# Design review of a nanobody against Pontibacter FlgN

The binder covers a helical surface of the flagellar protein FlgN from Pontibacter, where leucine, isoleucine and valine side chains lie among charged glutamates. All structures and binding effects described here are computed predictions, and however plausible, none has been measured.

Target sequence: MENLVEYLDESLVPLEEKTKTYLDVEHNIRLLEVELLSLQSIRPDFSPDSQDAEQSASAGNLSRKLNDKEKRLAELVEYYKALRQEVINMLPETNRLFELNLGYGPSMVGYFTIDPETHQPLPEPVLRIVH

Starting nanobody (VHH, 118 residues): EVQLVESGGGLVQAGGSLRLSCAASGSNSTRLSRRWYRQAPGKQRELVASIISLFGTNYVDSVKGRFTISRDNAENTLYLQMNSLKPEDTAVYYCWDRRYGSGTQDYWGQGTQVTVSS

Predicted complex (target, then binder):
Amino acid sequence: MENLVEYLDESLVPLEEKTKTYLDVEHNIRLLEVELLSLQSIRPDFSPDSQDAEQSASAGNLSRKLNDKEKRLAELVEYYKALRQEVINMLPETNRLFELNLGYGPSMVGYFTIDPETHQPLPEPVLRIVH
Amino acid sequence: EVQLVESGGGLVQAGGSLRLSCAASGSNSTRLSRRWYRQAPGKQRELVASIISLFGTNYVDSVKGRFTISRDNAENTLYLQMNSLKPEDTAVYYCWDRRYGSGTQDYWGQGTQVTVSS
Repeated sequence: MENLVEYLDESLVPLEEKTKTYLDVEHNIRLLEVELLSLQSIRPDFSPDSQDAEQSASAGNLSRKLNDKEKRLAELVEYYKALRQEVINMLPETNRLFELNLGYGPSMVGYFTIDPETHQPLPEPVLRIVH
Repeated sequence: EVQLVESGGGLVQAGGSLRLSCAASGSNSTRLSRRWYRQAPGKQRELVASIISLFGTNYVDSVKGRFTISRDNAENTLYLQMNSLKPEDTAVYYCWDRRYGSGTQDYWGQGTQVTVSS
């Protein structure tokens, strides 16, 4: 099945590629967050204070697995922040949406510092990605 | 190092509201998880609410819809908005922060008392 995404502005291809990577990393972060939250809910005694020595072998192995996942999460979060800034820097202008080819049809990306309805500065700028 | 200081506790009637704050000092290390725990007299400390990194929040069932965990934009303060308080919510509330820098480190606050009268 052919895809109709070829009609987008070719000068935006680097922005498209960076945005795809950014969204892929976001997806991986969300999956890892769900995994870590699930581990919290399965272990009622799982807490920083439940480091009982008598449970240490099994609890120690789970703690090491969780530490590895948490390290990976921290690395992904820092990478995500860097990607966000790169996407922002690649946008031709602020306060405007740009159509991108993200693989499944047109999507829109923009970085906003002004509320489009009130025309007042936003409390914090927002990066919007609309599918 | 990182120090966590809770505030906003007190005595409140059932149905009332309180907002707890946890001010954090210190490191530029990555925050992996930030949580509120509580401990009622004679009971074990239990998780109340968590923010895991960027997107994930979770709540113990007994507080869902009543409590909201949040943070400020500077990421120095963690909040717990507690609405529709019940006597069963009476406890010492602790904030907890897990950070990653050269390794994983956990930090506890000293706790703040919440008392809900009937």

At the start, binder CDR2 residues Ile52 to Gly56 gather around target Glu33 and its hydrophobic neighbours. The binder's CDR1 (Thr30, Leu32) and CDR3 (Arg98, Tyr100) meet the target stretch from Glu70 to Glu78, while framework residues reach target Ser47, Pro48 and Glu124. Each mutant is made from, and compared with, the current lead, meaning the best design so far.

1. In terms of predicted binding, L32K/Y100H is a large step backward from the starting design. Binder Leu32 originally rests against target Glu70 and Ala74, and binder Tyr100 against target Lys71 and Ala74. The mutant cannot be placed reliably, so its contacts are unknown. Losing nonpolar cover over the alanine may be costly, but the replacements cannot be judged separately.

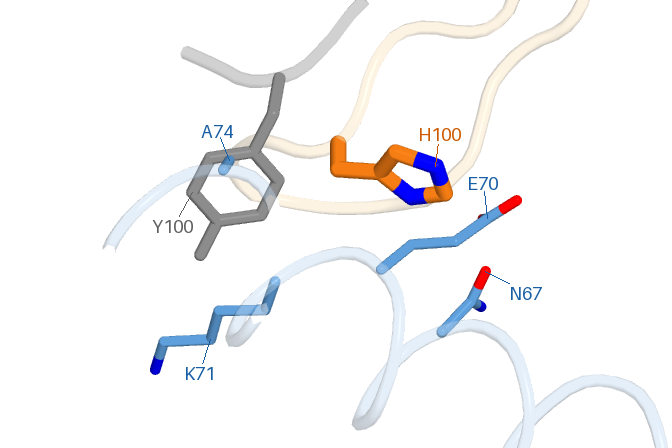
Y100H overlaid on the earlier pose, with the old side chain gray, the new one orange, and target Asn67, Glu70, Lys71 and Ala74 blue. Each close-up shows one of several predicted models, with close polar atoms joined by dashes; the text follows the consensus of the predictions, so the two can differ.

2. The computed result for S53G is tighter binding to the target. Binder Ser53 hydrogen-bonds to target Glu33 and leans on Leu73, whereas glycine only grazes them. Binder Ser50 gains a hydrogen bond to target Gln40 and binder Ile52 reaches target Leu73, although binder Leu54 leaves target Ile29. Removing the side chain may let the loop settle more comfortably. This mutant becomes the current lead.

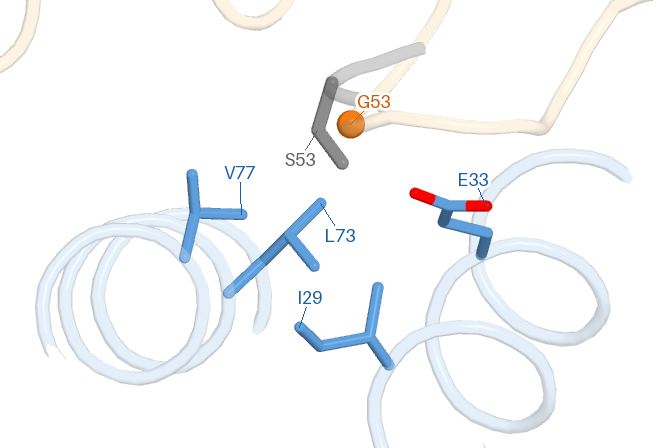
S53G with target Ile29, Glu33, Leu73 and Val77.

3. If you make T30Y/L32E, predicted binding drops sharply. In the current lead, Thr30 hydrogen-bonds to target Glu78, and binder Leu32 covers target Ala74 and Val77. No dependable arrangement emerges for the mutant. A carboxylate probably suits this nonpolar, acid-flanked patch poorly, though the bulky tyrosine could also be responsible.

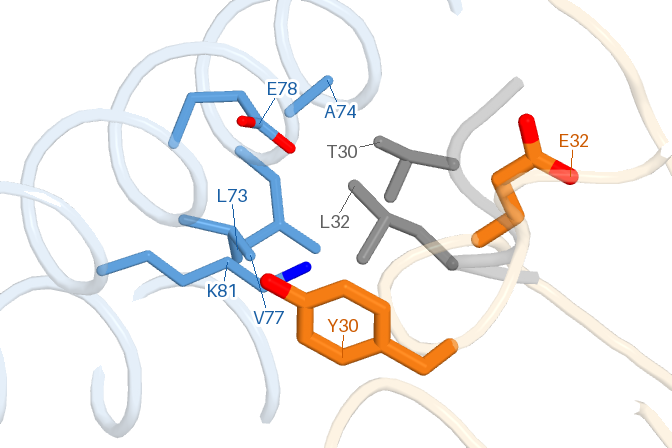
T30Y/L32E overlaid on the earlier pose, with target Leu73, Ala74, Val77, Glu78 and Lys81.

4. In this binder, L54M does not appreciably alter modelled binding. Like leucine, methionine sits against target Val77 and Tyr80 and keeps the backbone hydrogen bond to target Glu33. It also reaches target Ile29, while binder Ser50 loses its bond to target Gln40. The site appears to accept either hydrophobic chain, and Leu54 stays.

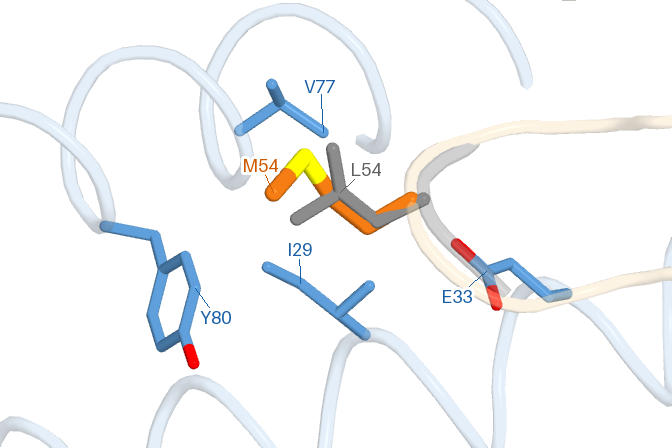
L54M with target Ile29, Glu33, Val77 and Tyr80.

5. Compared with the current lead, T57I/T104A produces roughly equivalent predicted binding. Binder position 57 just brushes target Leu37 as either threonine or isoleucine. Alanine at binder position 104 gives up only faint contact with target Asn67 and Lys71. Both changes seem too peripheral to matter, and neither is kept.

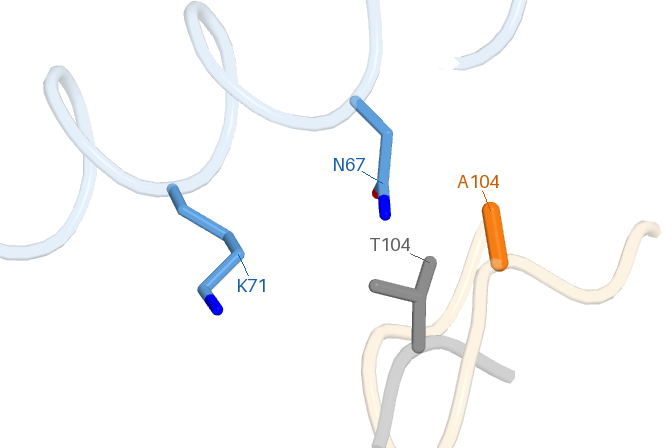
T104A with target Asn67 and Lys71.

6. For predicted binding, G56L/Q105E is an improvement over the current lead. Binder Leu56 retains glycine's backbone hydrogen bond to target Glu33 and adds side-chain packing against target Glu33, Val34 and Leu37. Binder position 105 has no lasting contact before or after. Elsewhere, binder Arg35 gains a salt bridge to target Glu70, and binder Ile52 leaves target Leu73. Newly covered hydrophobic surface is a plausible explanation, although neither replacement is tested alone. Both are carried forward.

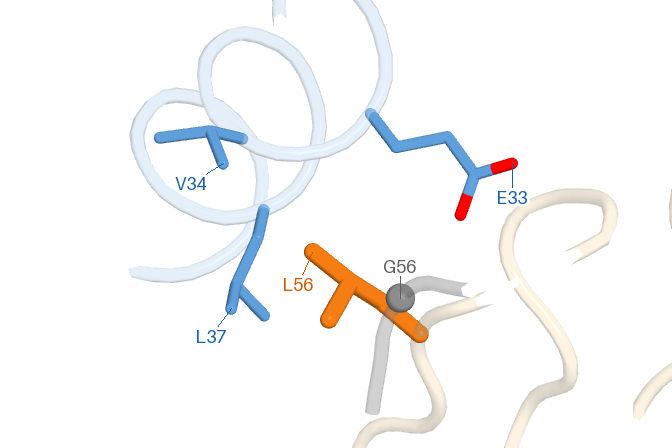
G56L with target Glu33, Val34 and Leu37.

7. Weaker binding is computed for L54W/L56F. Both binder positions keep their backbone bonds to target Glu33. Tryptophan adds target Lys81 to the existing contacts with Val77 and Tyr80, while phenylalanine holds target Glu33 and Val34 but loses Leu37. Rigid rings may fit these helices less well than leucines do, though either replacement could account for the loss. Both leucines stay.

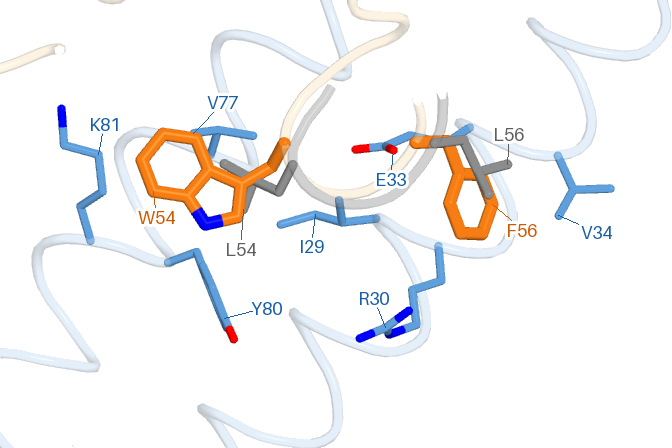
L54W/L56F with target Ile29, Arg30, Glu33, Val34, Val77, Tyr80 and Lys81.

8. If you make S50A, expected binding stays about level. In the current lead, Ser50 of CDR2 only skims target Gln40, and alanine makes no persistent contact. The hydroxyl apparently contributes little here, and the replacement is not adopted.

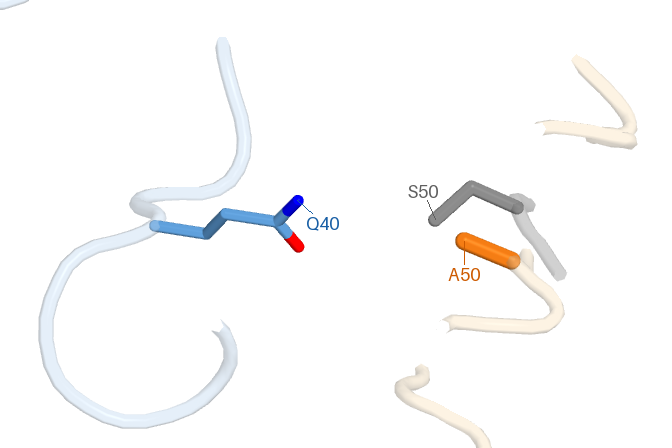
S50A with target Gln40.

9. In this binder, L54N/F55T greatly reduces predicted binding. Binder Leu54 lies on target Val77 and Tyr80, and binder Phe55 spreads across target Glu26, Ile29, Arg30 and Glu33. Both backbones bond to that Glu33. The mutant has no trustworthy placement, but smaller, polar side chains would presumably cover this surface poorly. The pair is dropped.

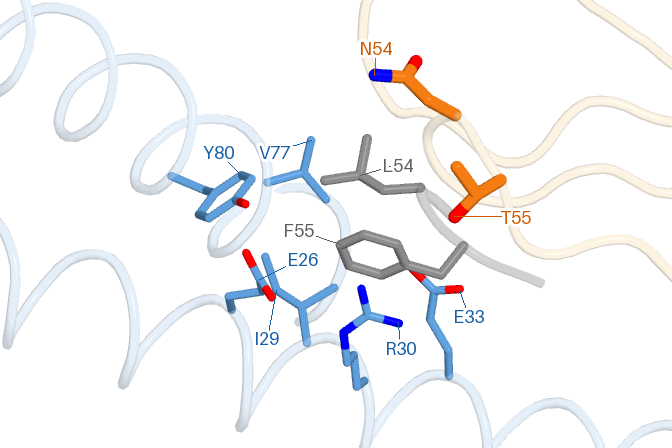
L54N/F55T overlaid on the earlier pose, with target Glu26, Ile29, Arg30, Glu33, Val77 and Tyr80.

10. Set against the current lead, S50L/G53N produces much looser modelled binding. Glancing contacts become closer ones, with binder Leu50 on target Leu37 and binder Asn53 on target Glu33 and Leu73. Binder Thr30 gains target Ala74, Val77 and a hydrogen bond to Glu78. However, binder Leu32 loses target Ala74 and Val77, and binder Arg35 loses its salt bridge to target Glu70. Extra bulk in CDR2 may push CDR1 out of position, so new contacts need not mean a better fit. Neither replacement is kept.

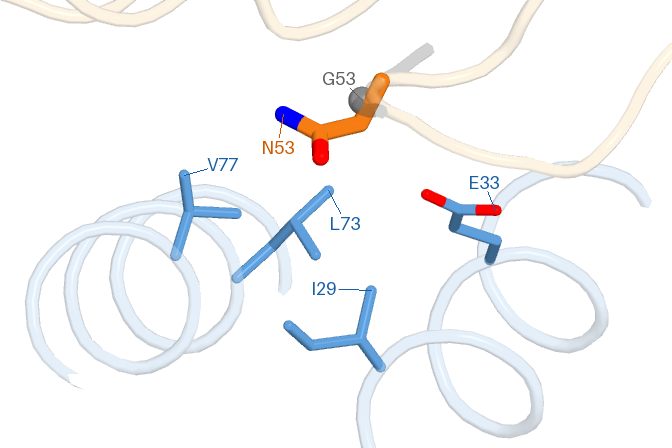
G53N with target Ile29, Glu33, Leu73 and Val77.

11. In terms of computed binding, L54I/F55W is neither a clear gain nor a clear loss. The old packing and the backbone bonds to target Glu33 persist, while binder Ile54 adds target Ile29 and binder Trp55 adds target Tyr80. An aliphatic residue followed by an aromatic one seems to serve in either form. The current lead is unchanged.

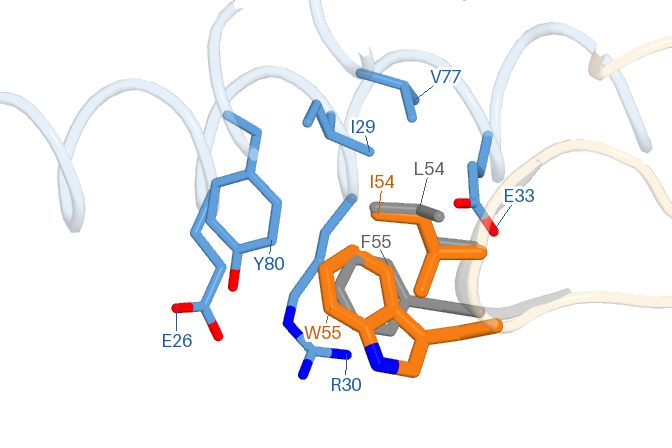
L54I/F55W with target Glu26, Ile29, Arg30, Glu33, Val77 and Tyr80.

12. Tighter binding is computed for S33Q/T104S. Binder Ser104 hydrogen-bonds to target Glu70, where threonine has no stable contact in the current lead. Binder Gln33 brushes target Glu70, as serine does, and also Gln40. Binder Thr30 gains target Ala74, Val77 and a hydrogen bond to Glu78, while binder Leu32 leaves target Val77 and binder Arg35 loses its bridge to target Glu70. A hydroxyl is a good partner for a carboxylate and may help, but credit cannot be divided between the replacements. Both enter the current lead.

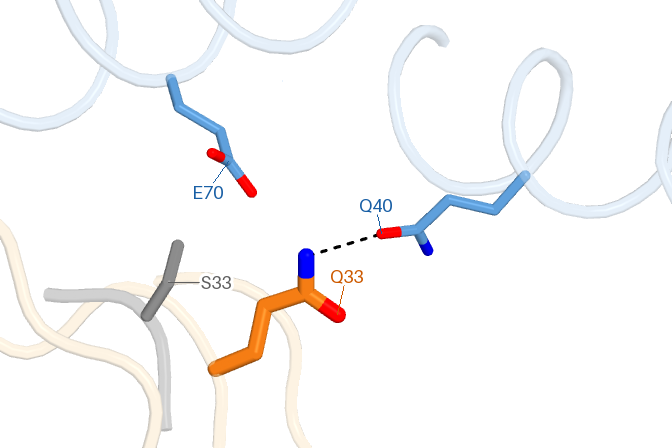
S33Q with target Gln40 and Glu70.

13. If you make R34M/R98K, predicted binding hardly moves. Binder position 34 does not engage the target consistently in either form. Binder Lys98 reproduces arginine's packing and salt bridge with target Glu70, suggesting that either positive side chain will do. Neither replacement is carried forward.

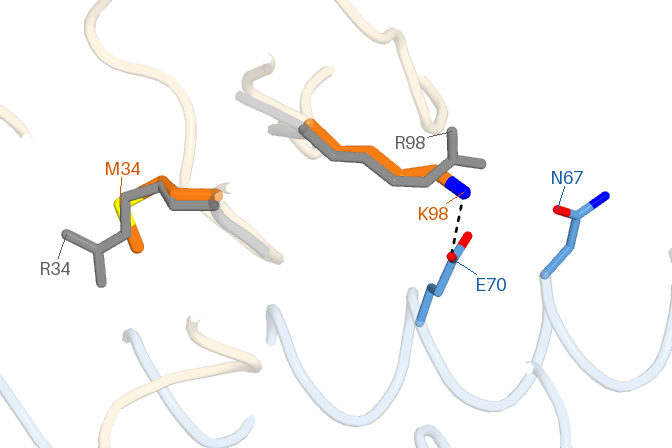
R34M/R98K with target Asn67 and Glu70.

14. In this binder, L32P/W96R reduces expected binding. Proline gives up binder Leu32's contacts with target Glu70, Leu73 and Ala74. Binder Arg96 merely grazes target Pro48, replacing a tryptophan with no lasting contact. Binder Thr30 loses target Ala74 and Val77, binder Arg35 switches from target Gln40 to Glu70, and binder Ser50 and Asn58 gain hydrogen bonds to target Gln40. These polar gains apparently fail to repay the lost packing, although either replacement might also disturb the nanobody's own structure. The pair is set aside.

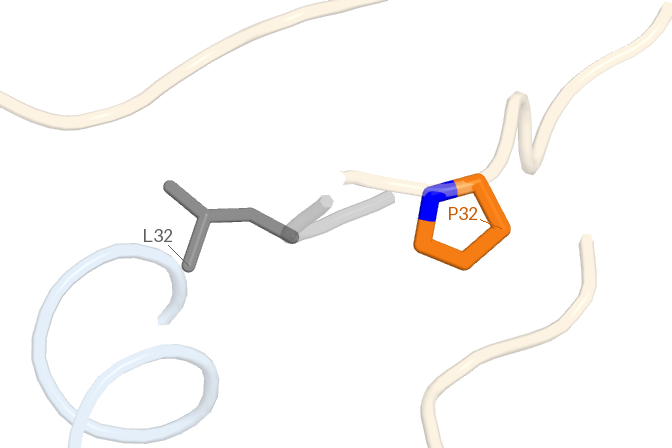
L32P with the old binder overlaid on the new pose and no target residues drawn.

15. Compared with the current lead, I52N/F55Q produces far looser predicted binding. Binder Ile52 nestles against target Glu33, Leu36 and Leu37, while binder Phe55 covers target Glu26, Ile29, Arg30, Glu33 and Tyr80. The mutant's position is too uncertain to assign contacts. Polar amides are probably poor substitutes for these hydrophobic side chains, and neither is kept.

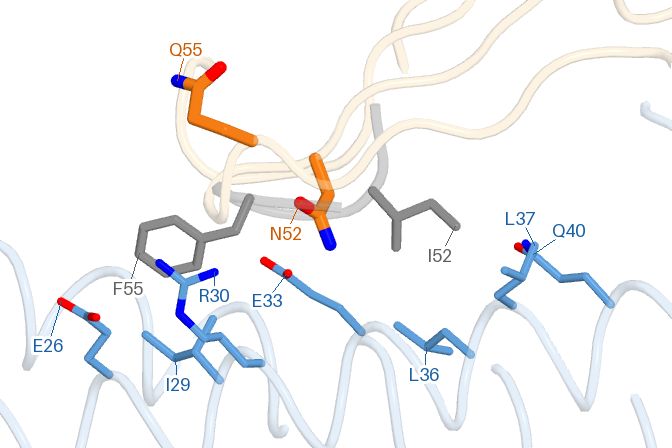
I52N/F55Q overlaid on the earlier pose, with target Glu26, Ile29, Arg30, Glu33, Leu36, Leu37 and Gln40.

The best design overall is mutant 12, which carries S33Q/S53G/G56L/T104S/Q105E. It is predicted to bind far better than the start, and its interface is modelled with confidence.

Final sequence: EVQLVESGGGLVQAGGSLRLSCAASGSNSTRLQRRWYRQAPGKQRELVASIIGLFLTNYVDSVKGRFTISRDNAENTLYLQMNSLKPEDTAVYYCWDRRYGSGSEDYWGQGTQVTVSS

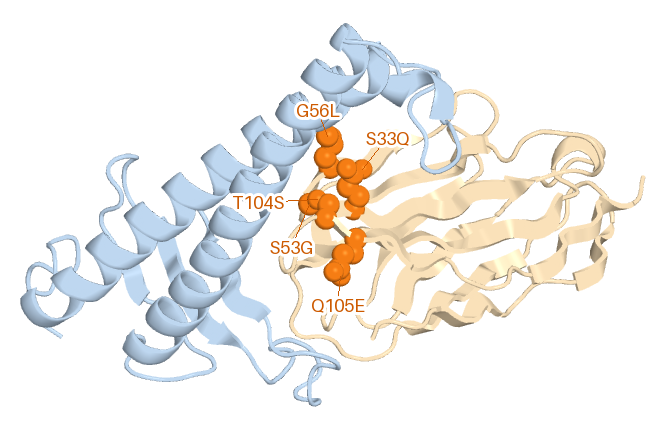
The whole final complex, with the target pale blue, the binder pale orange, and side chains that differ from the start as orange spheres.

The predictions favor a binder whose CDR2 backbone, at positions 54 to 56, hydrogen-bonds to target Glu33 while hydrophobic side chains cover the surrounding helices. In the binder, that means isoleucine at 52, glycine at 53, leucine, methionine or isoleucine at 54, an aromatic ring at 55 and leucine at 56. Alongside, they favor keeping binder Thr30, Leu32 and Tyr100 around target Ala74, and meeting target Glu70 with a positive side chain at binder position 98 and possibly serine at 104.

The predictions disfavor polar replacements across binder positions 52, 54 and 55, charge or proline at 32, added bulk at 50 and 53 together, and rings at both 54 and 56. All these cautions come from paired replacements, so the share of each position remains an inference.